The target is a homoserine dehydrogenase from Nocardiaceae, or possibly just one domain of that enzyme. Its binding site is a mostly helical surface that mixes nonpolar patches with charged side chains and is flanked by a loop near the N terminus.

Target sequence: MEQSFRSPSLHASRFVILVAQFVDRRISADHFSAQFRELERSDSGYLDREISGIVRKLSVDVGAYRGDVNLLGVDYIDAEQLWRASGEAFRDLLTLQSQLLGREAG

The starting design was a 70-residue minibinder: MSEGGGSISAAILFFKEAVGSVEEEELEEASEEDKEIIKEMKRLIKDVKEGRISPSEAIDRFEELLRRLQ

Backbone model:
């Protein structure tokens, strides 16, 4: 029984739209990271496994992001590093959607 | 690069496909609020396609609607 509103692409769209805005530099890294964490917290686990993998990989970078990376010997990243990671995630999400749409017939 | 907006346009195409993937049976089982949100999303996609609203303005509306969707 299909019981939920479960388009994997629709759930992923929340992340794709947010990431696109950051990649296009319409929002700051601080704003992006805060909104990304909010989306993660509100996510009910309905993302497709492969989409979830991309989001979780980017989540590591979001968690490491600090606006002030003055700390010696730390694993923190700055806004430009976060931006580059987000560009990779964005490309990966778009590529995966093409693959998922091809699989929907089978 | 010299022009922003490329990723936003691609995100709108992603979003269009995602909204189009919602089956009518699923929609009938959704809450009334979610049904109305999907209907509005479809309207906004058409508005972008027909040039009545810019991609940048539309993305703000899509983000708001997605935030409200269950």
């Amino acid at each position: 029984m299909e019981q939920s509103f479960r388009s994997p692409s629709l759930h992923a769209s929340r992340f794709v739209i947010l990431v696109a805005q950051f990649v296009d530099r319409r929002i700051s890294a601080d704003h992006f990271s805060a909104q990304f964490r909010e989306l993660e917290r509100s996510d009910s686990g309905y993302l497709d496994r492969e989409i979830s993998g991309i989001v979780r990989k980017l989540s590591v970078d979001v968690g490491a992001y600090r606006g002030d990376v003055n700390l010696l010997g730390v694993d923190y990243i700055d806004a430009e590093q976060l931006w580059r990671a987000s560009g990779e995630a964005f490309r990966d999400l778009l590529t995966l959607q093409s693959q998922l749409l091809g699989r929907e017939a089978g | 690069m010299s022009e922003g907006g490329g990723s936003i346009s691609a995100a709108i195409l992603f979003f269009k496909e995602a909204v189009g993937s919602v089956e009518e049976e699923e929609l009938e089982e959704a809450s009334e609020e979610d049904k109305e949100i999907i209907k509005e999303m479809k309207r906004l996609i058409k508005d972008v396609k027909e040039g009545r609203i810019s991609p940048s303005e539309a993305i703000d509306r899509f983000e708001e609607l997605l935030r409200r969707l269950q």

Its first and fourth helices lay against the target's helical surface, while the stretch between them met the loop. All structures and binding effects here are model predictions, and experiments might show something different.

A script chose each candidate's mutations and applied them to the best design so far, called the template. Target residues are identified as such, and all others belong to the binder.

## Candidate 1

Gly6Ala and Asp34Asn together improved predicted binding. In helix 3, Asp34 had made no lasting contact, whereas Asn34 rested against target Phe5, plausibly because a neutral amide suits an aromatic neighbour better than a charge does. Position 6, in helix 1, still only grazed target Asp24, and Asp60 gained a salt bridge to target Arg26. Neither mutation was tested alone, and both were carried into the new template.

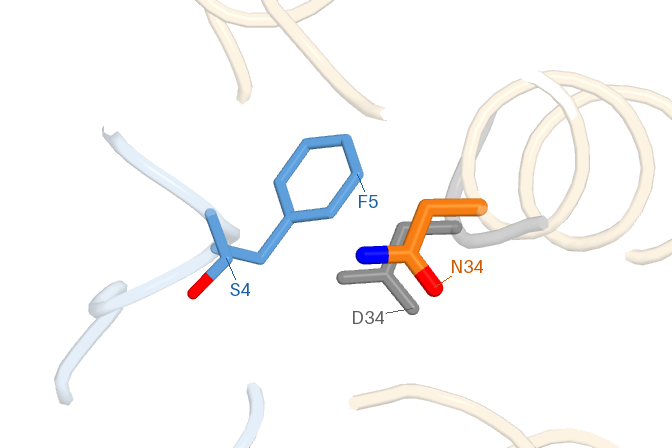
Asp34Asn beside target Ser4 and Phe5, with the old side chain in gray, the new one in orange and target residues in blue. Here and below, any dashes link polar atoms that lie close in one sampled model; the text goes by what most predictions agree on, which may be fewer bonds.

## Candidate 2

With Ile8Glu and Ala18Glu, both in helix 1, the design scored far below the template. Glu8 formed a salt bridge with target Arg26 but sat near the like charge of target Asp24. Glu18 kept alanine's contacts with target Ser9 and Leu10 and added hydrogen bonds to the nearby target backbone. Meanwhile, Ala11 lost target Val16 and Ile17, and Phe14 lost target Ser13. The new polar contacts may not have repaid the cost of drawing charges out of water.

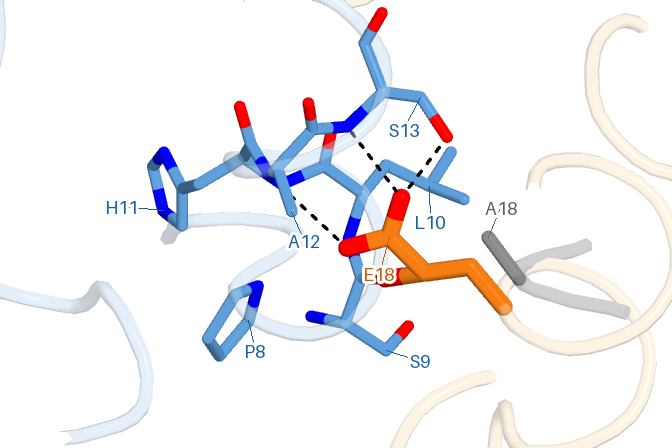
Ala18Glu with target residues Pro8 through Ser13.

## Candidate 3

Gly4Asp and Ser7Ala left predicted binding essentially unchanged. In helix 1, Ala7 gave up serine's side-chain hydrogen bond to target Asp24 but kept the backbone one, and still nestled against target Ala20, Val23 and Phe90. The hydroxyl therefore seemed dispensable. Position 4, in the opening loop, lost only a faint contact with target Asp24. Neither mutation was kept.

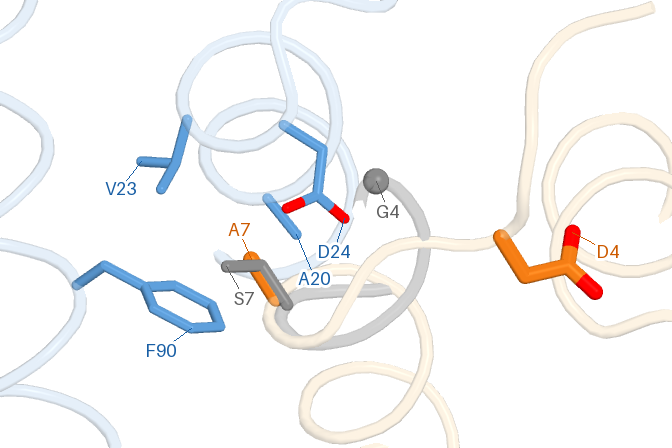
Ser7Ala and Gly4Asp with target Ala20, Val23, Asp24 and Phe90.

## Candidate 4

Combining Gly4Asp, Ile8Glu and Ile38Val was predicted to be severely damaging. Glu8 traded isoleucine's packing for attraction to target Arg26 and likely repulsion from target Asp24. Asp4 had no stable partner, and the shorter Val38 still reached target Phe5. Ala11 again lost target Val16 and Ile17, and Leu66 lost a backbone hydrogen bond to target Arg14. No single mutation could be blamed.

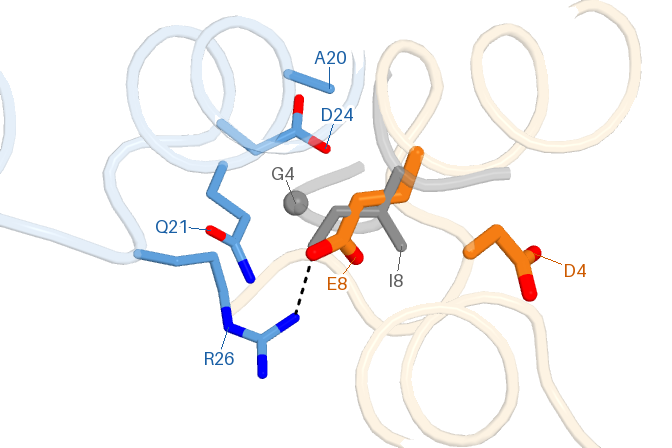
Ile8Glu and Gly4Asp with target Ala20, Gln21, Asp24 and Arg26.

## Candidate 5

Ile8Val, Ala10Leu and Glu63Asp reduced predicted binding. Val8 no longer reached target Arg26, and Asp63, in helix 4, lost glutamate's hydrogen bond to target Gln21. Leu10 kept target Phe90 and added target Leu94. The reach lost by shortening two side chains may have outweighed that extra nonpolar contact.

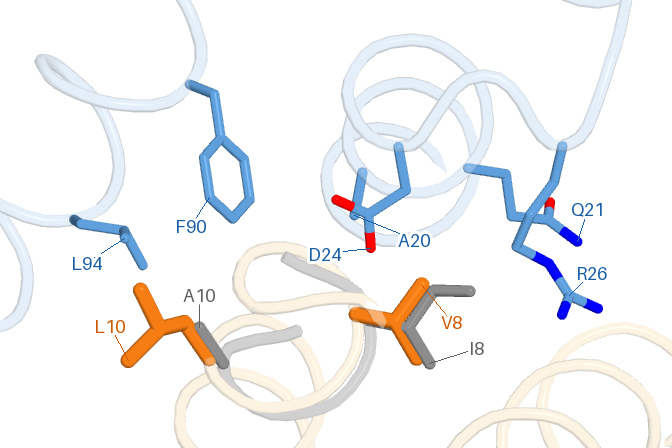
Ile8Val and Ala10Leu with target Asp24, Arg26, Phe90 and Leu94.

## Candidate 6

A design carrying Ala6Tyr, Ser7His and Val22Asp was much less likely to bind, by the model. His7 preserved serine's contacts, and Tyr6, like alanine, only brushed target Asp24. The clearest change was in the loop after helix 1, where Val22 had leaned on target Phe5 and Asp22 did not. Replacing a nonpolar partner of that ring with a charge was a plausible cause, though not an isolated one.

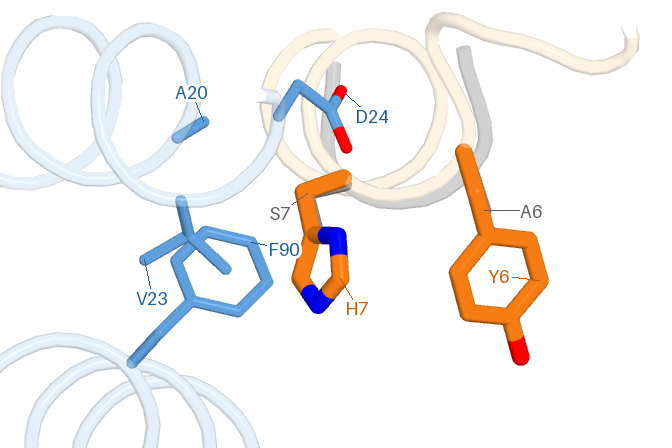
Ser7His and Ala6Tyr with target Ala20, Val23, Asp24 and Phe90.

## Candidate 7

Ala6Gln, Ser56Ala and Leu69Phe sharply reduced predicted binding. In helix 4, Ala56 lacked the hydroxyl that had hydrogen-bonded to target Arg26. Near the C terminus, Phe69 retained target Phe5 and added target Leu10, while Gln6 stayed peripheral. The missing bond or the bulkier ring may have mattered, but the contacts did not explain so large a drop.

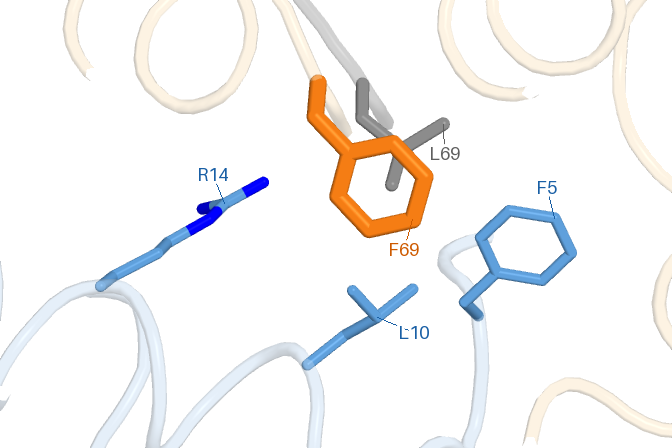
Leu69Phe with target Phe5, Leu10 and Arg14.

## Candidate 8

The combination of Ile8Phe, Asn34Gln and Glu63Ala scored far below the template. Phe8 touched target Ala20 and Asp24, but positions 7 and 8 both lost their backbone hydrogen bonds to that aspartate, and Ser7 left target Ala20 and Val23. The large ring may have unseated the start of helix 1. Ala63 also gave up the hydrogen bond to target Gln21, while Gln34 stayed against target Phe5.

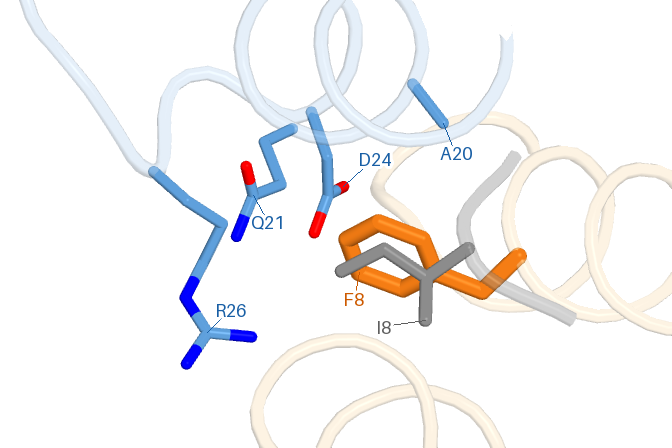
Ile8Phe with target Ala20, Gln21, Asp24 and Arg26.

## Candidate 9

Phe15Gln with Arg68Tyr was predicted to be highly damaging. The model could not place this binder reliably, so its contacts were unknown. In the template, Phe15 of helix 1 lay against target Ile17, while Arg68 of helix 4 had no consistent target partner. A polar glutamine may have been a poor match for the hydrophobic isoleucine.

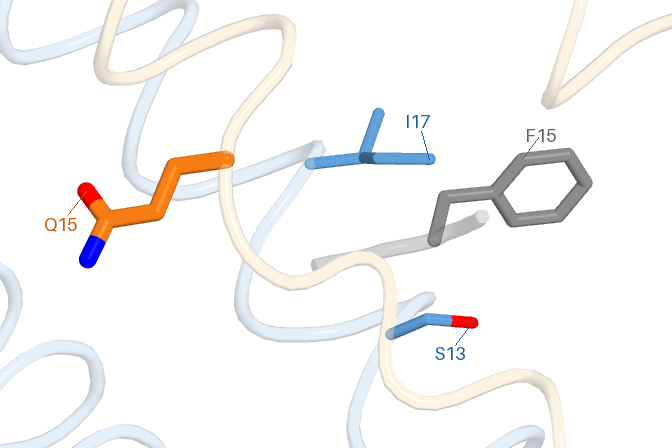
Phe15Gln, laid onto the template's pose, with target Ser13 and Ile17.

## Candidate 10

Ser7Ala and Ile59Ala made binding less likely, by the model. In helix 4, Ile59 had covered target Ile17 and Gln21, which alanine scarcely reached, and the salt bridge from Asp60 to target Arg26 disappeared. Ala7 lost only its side-chain hydrogen bond, a change tolerated in candidate 3, so the missing bulk at position 59 was the likelier cause.

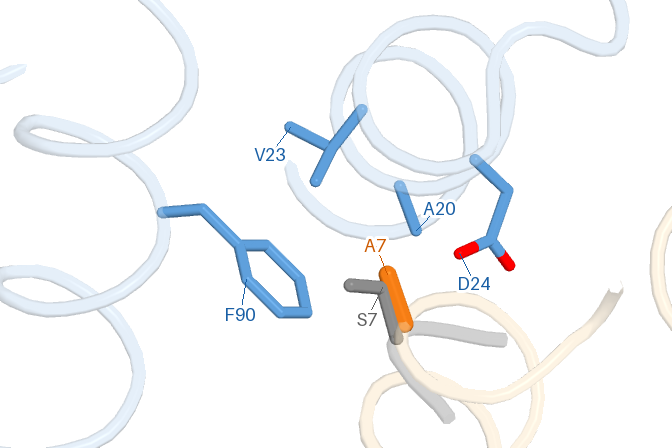
Ser7Ala with target Ala20, Val23, Asp24 and Phe90.

## Candidate 11

With Gly4Asp, Ile8Glu and Phe15Leu, the design scored above the template. Leu15 maintained the hydrophobic contact with target Ile17. Glu8 kept the backbone hydrogen bond to target Asp24 despite their like charges, touched target Ala20 and formed a salt bridge with target Arg26. Asp4 made no lasting contact. Elsewhere, Glu17 gained target Gln97, Ala11 lost target Val16 and Ile17, and Glu63 lost its hydrogen bond to target Gln21.

Candidate 4 had shared Gly4Asp and Ile8Glu, so the difference lay in adding Leu15, retaining Ile38, or both. Perhaps the smaller leucine let helix 1 settle more comfortably. All three mutations entered the new template.

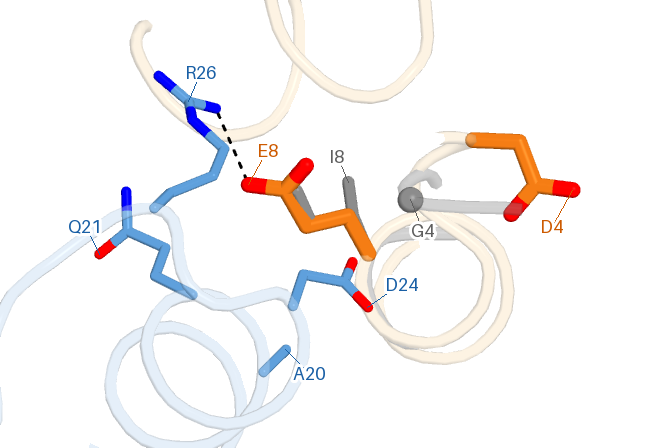
Ile8Glu and Gly4Asp with target Ala20, Gln21, Asp24 and Arg26.

## Candidate 12

Ala18Glu and Arg67Ser reduced predicted binding. Glu18 hydrogen-bonded to target Ser9 and Gln97 but lost alanine's contact with target Leu10. Phe14 also lost target Ser9 and Ala12, and Ser21 lost its hydrogen bond to target Ser7, suggesting that the longer side chain came at its neighbours' expense. Position 67, in helix 4, only skimmed target Arg14 before and after.

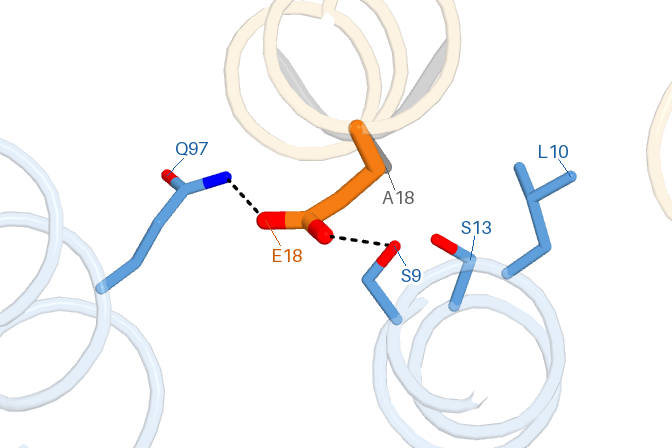
Ala18Glu with target Ser9, Leu10, Ser13 and Gln97.

## Candidate 13

Together, Ala18Glu, Val19Leu and Ser21Ala made the design far less likely to bind, by the model, and no dependable complex emerged. In the template, Ala18 had met target Ser9 and Leu10, Val19 had grazed that leucine, and Ser21 had hydrogen-bonded to target Ser7. Two larger side chains may have crowded this end of helix 1, but that remained a guess.

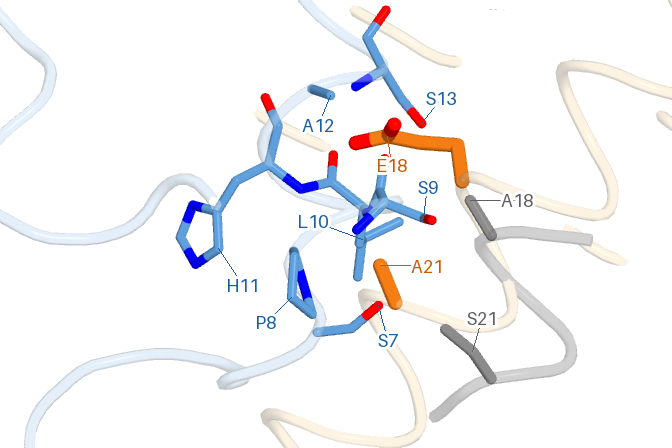
Ala18Glu and Ser21Ala, laid onto the template's pose, with target Ser7 through Ser13.

## Candidate 14

Ser7Ala, Ala18Glu and Arg67Ser were predicted to be tolerated, with no gain to justify replacing the template. Glu18 and Ser67 behaved as in candidate 12, which differed only in lacking Ser7Ala. Ala7 lost the side-chain hydrogen bond to target Asp24, but Ala6 gained a backbone one. A snugger fit at the start of the helix may have offset the other mutations' cost.

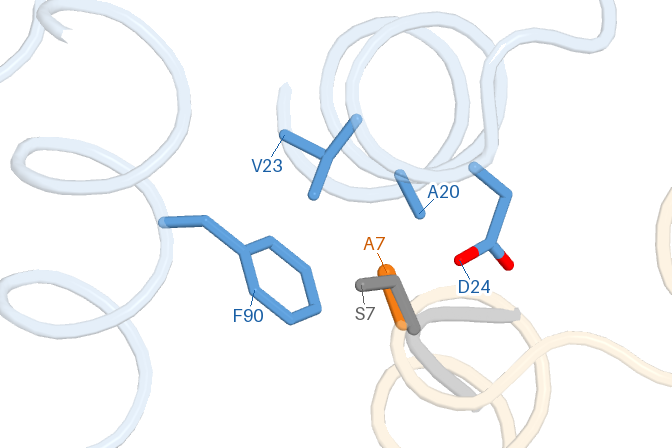
Ser7Ala beside target Ala20, Val23, Asp24 and Phe90.

## Candidate 15

The pair Ser56Ala and Asp60Arg scored below the template. Both helix 4 positions had held target Arg26, Ser56 through a backbone hydrogen bond and Asp60 through a salt bridge, and neither replacement stayed in contact with the target. Offering a positive charge to an arginine probably contributed, although the two effects were not separated.

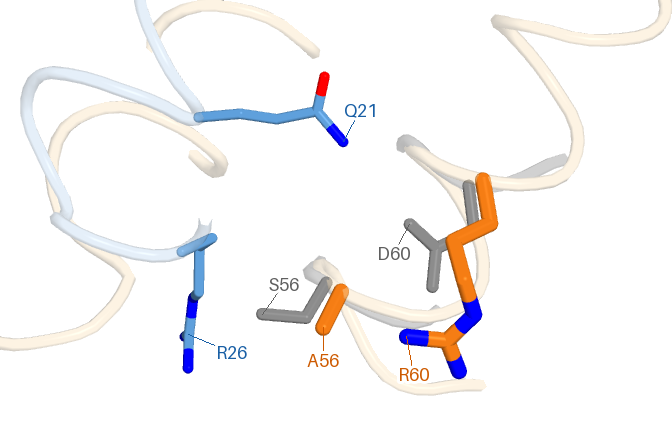
Asp60Arg and Ser56Ala with target Gln21 and Arg26.

## Candidate 16

After Ser7Ala, Ala18Glu and Ile38Val, predicted binding was about the same, and the template stayed. Val38 met target Phe5 as isoleucine had, suggesting that either branched side chain could serve here. New hydrogen bonds from Glu18 to target Ser9 and Gln97, and from Ala6 to target Asp24, apparently balanced those lost at positions 7 and 21 and the thinner packing around Phe14.

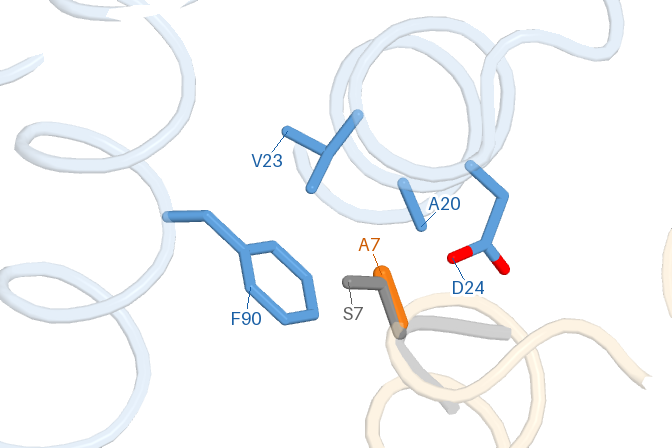
Ser7Ala shown with target Ala20, Val23, Asp24 and Phe90.

## Candidate 17

Glu8Pro, Ala11Leu and Phe14Asn, all in helix 1, greatly reduced predicted binding, and the binder shifted. Proline has no backbone NH to donate, and Pro8 lost both target Asp24 and Arg26, while Ser7 slipped from its seat. Leu11 added target Ala20 to its contact with target Phe90. Asn14 still met target Leu94 and Gln97 but lost the ring's contacts with target Ser9, Ala12, Ser13 and Val16. Any of these changes could have contributed.

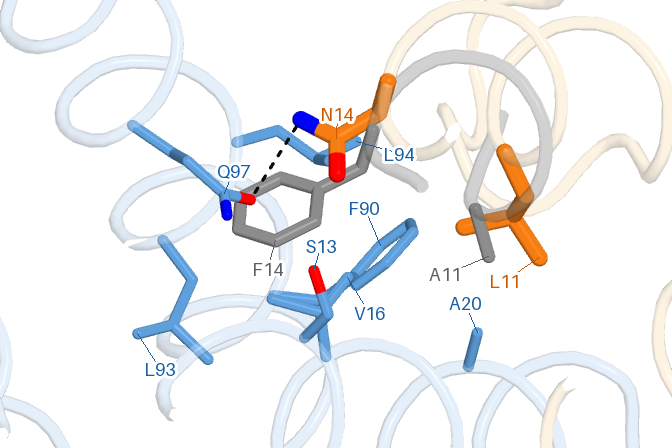
Phe14Asn and Ala11Leu with target Ser13, Val16, Ala20, Phe90, Leu94 and Gln97.

## Candidate 18

Ser2Asn, Ser7Ala and Ala18Glu scored roughly level with the template and were not kept. Near the N terminus, Asn2 lost serine's marginal contact with target Asp24, probably of little consequence. Ala7 retained its packing, and Glu18 again bonded to target Ser9 and Gln97 while Phe14 and Ser21 gave up contacts.

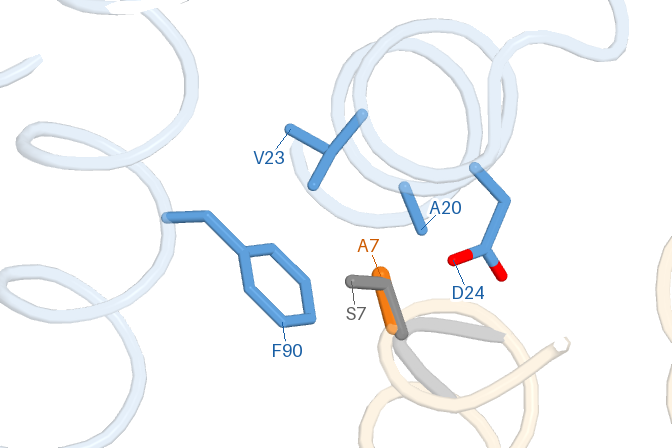
Ser7Ala alongside target Ala20, Val23, Asp24 and Phe90.

## Candidate 19

Ser7Ala and Ala18Glu on their own left predicted binding effectively unchanged and were not adopted. Ala6 and Glu18 gained hydrogen bonds, positions 7 and 21 lost their side-chain ones, and Phe14 lost target Ser9 and Ala12. The similar results for candidates 14, 16 and 18 implied that Arg67Ser, Ile38Val and Ser2Asn each mattered little alongside this pair.

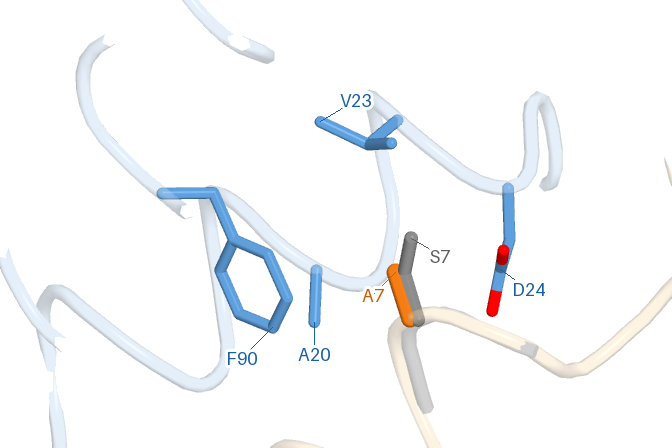
Ser7Ala with target Ala20, Val23, Asp24 and Phe90.

## What the predictions favor

The best design was candidate 11, which carried Gly4Asp, Gly6Ala, Ile8Glu, Phe15Leu and Asp34Asn and had better predicted binding than the start.

Final sequence: MSEDGASESAAILFLKEAVGSVEEEELEEASEENKEIIKEMKRLIKDVKEGRISPSEAIDRFEELLRRLQ

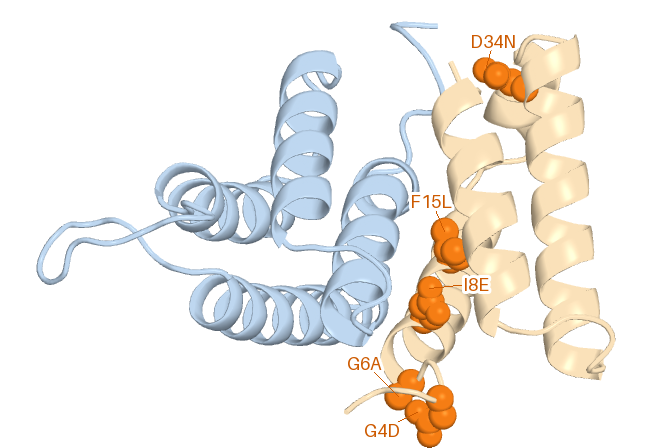
The final complex, with the target in pale blue, the binder in pale orange and side chains that differ from the start as orange spheres.

Because mutations came in groups, preferences at single positions are inferences. The predictions favor a closely seated first helix, with a small serine or alanine at position 7 and the backbone of positions 7 and 8 bonded to target Asp24. Alanines at 10 and 11 face target Phe90, Phe14 spans the surface around target Val16 and Leu94, and a hydrophobic residue at 15, leucine in the best design, joins Ile59 on target Ile17.

At the edges, they favor nonpolar or neutral partners for target Phe5, such as Val22, Asn34 and Ile38, and polar or acidic partners for target Arg26, namely Ser56, Asp60 and Glu8. Glu8 depended on context, as it scored well only in designs that also carried Leu15.

The predictions argue against proline or a large ring at position 8, polar replacements at 14 and 15, a negative charge at 22, alanine at 56 or 59, and a positive charge at 60. They also favor leaving alanine at 18, where glutamate could add hydrogen bonds yet never appeared in a design that scored above its template.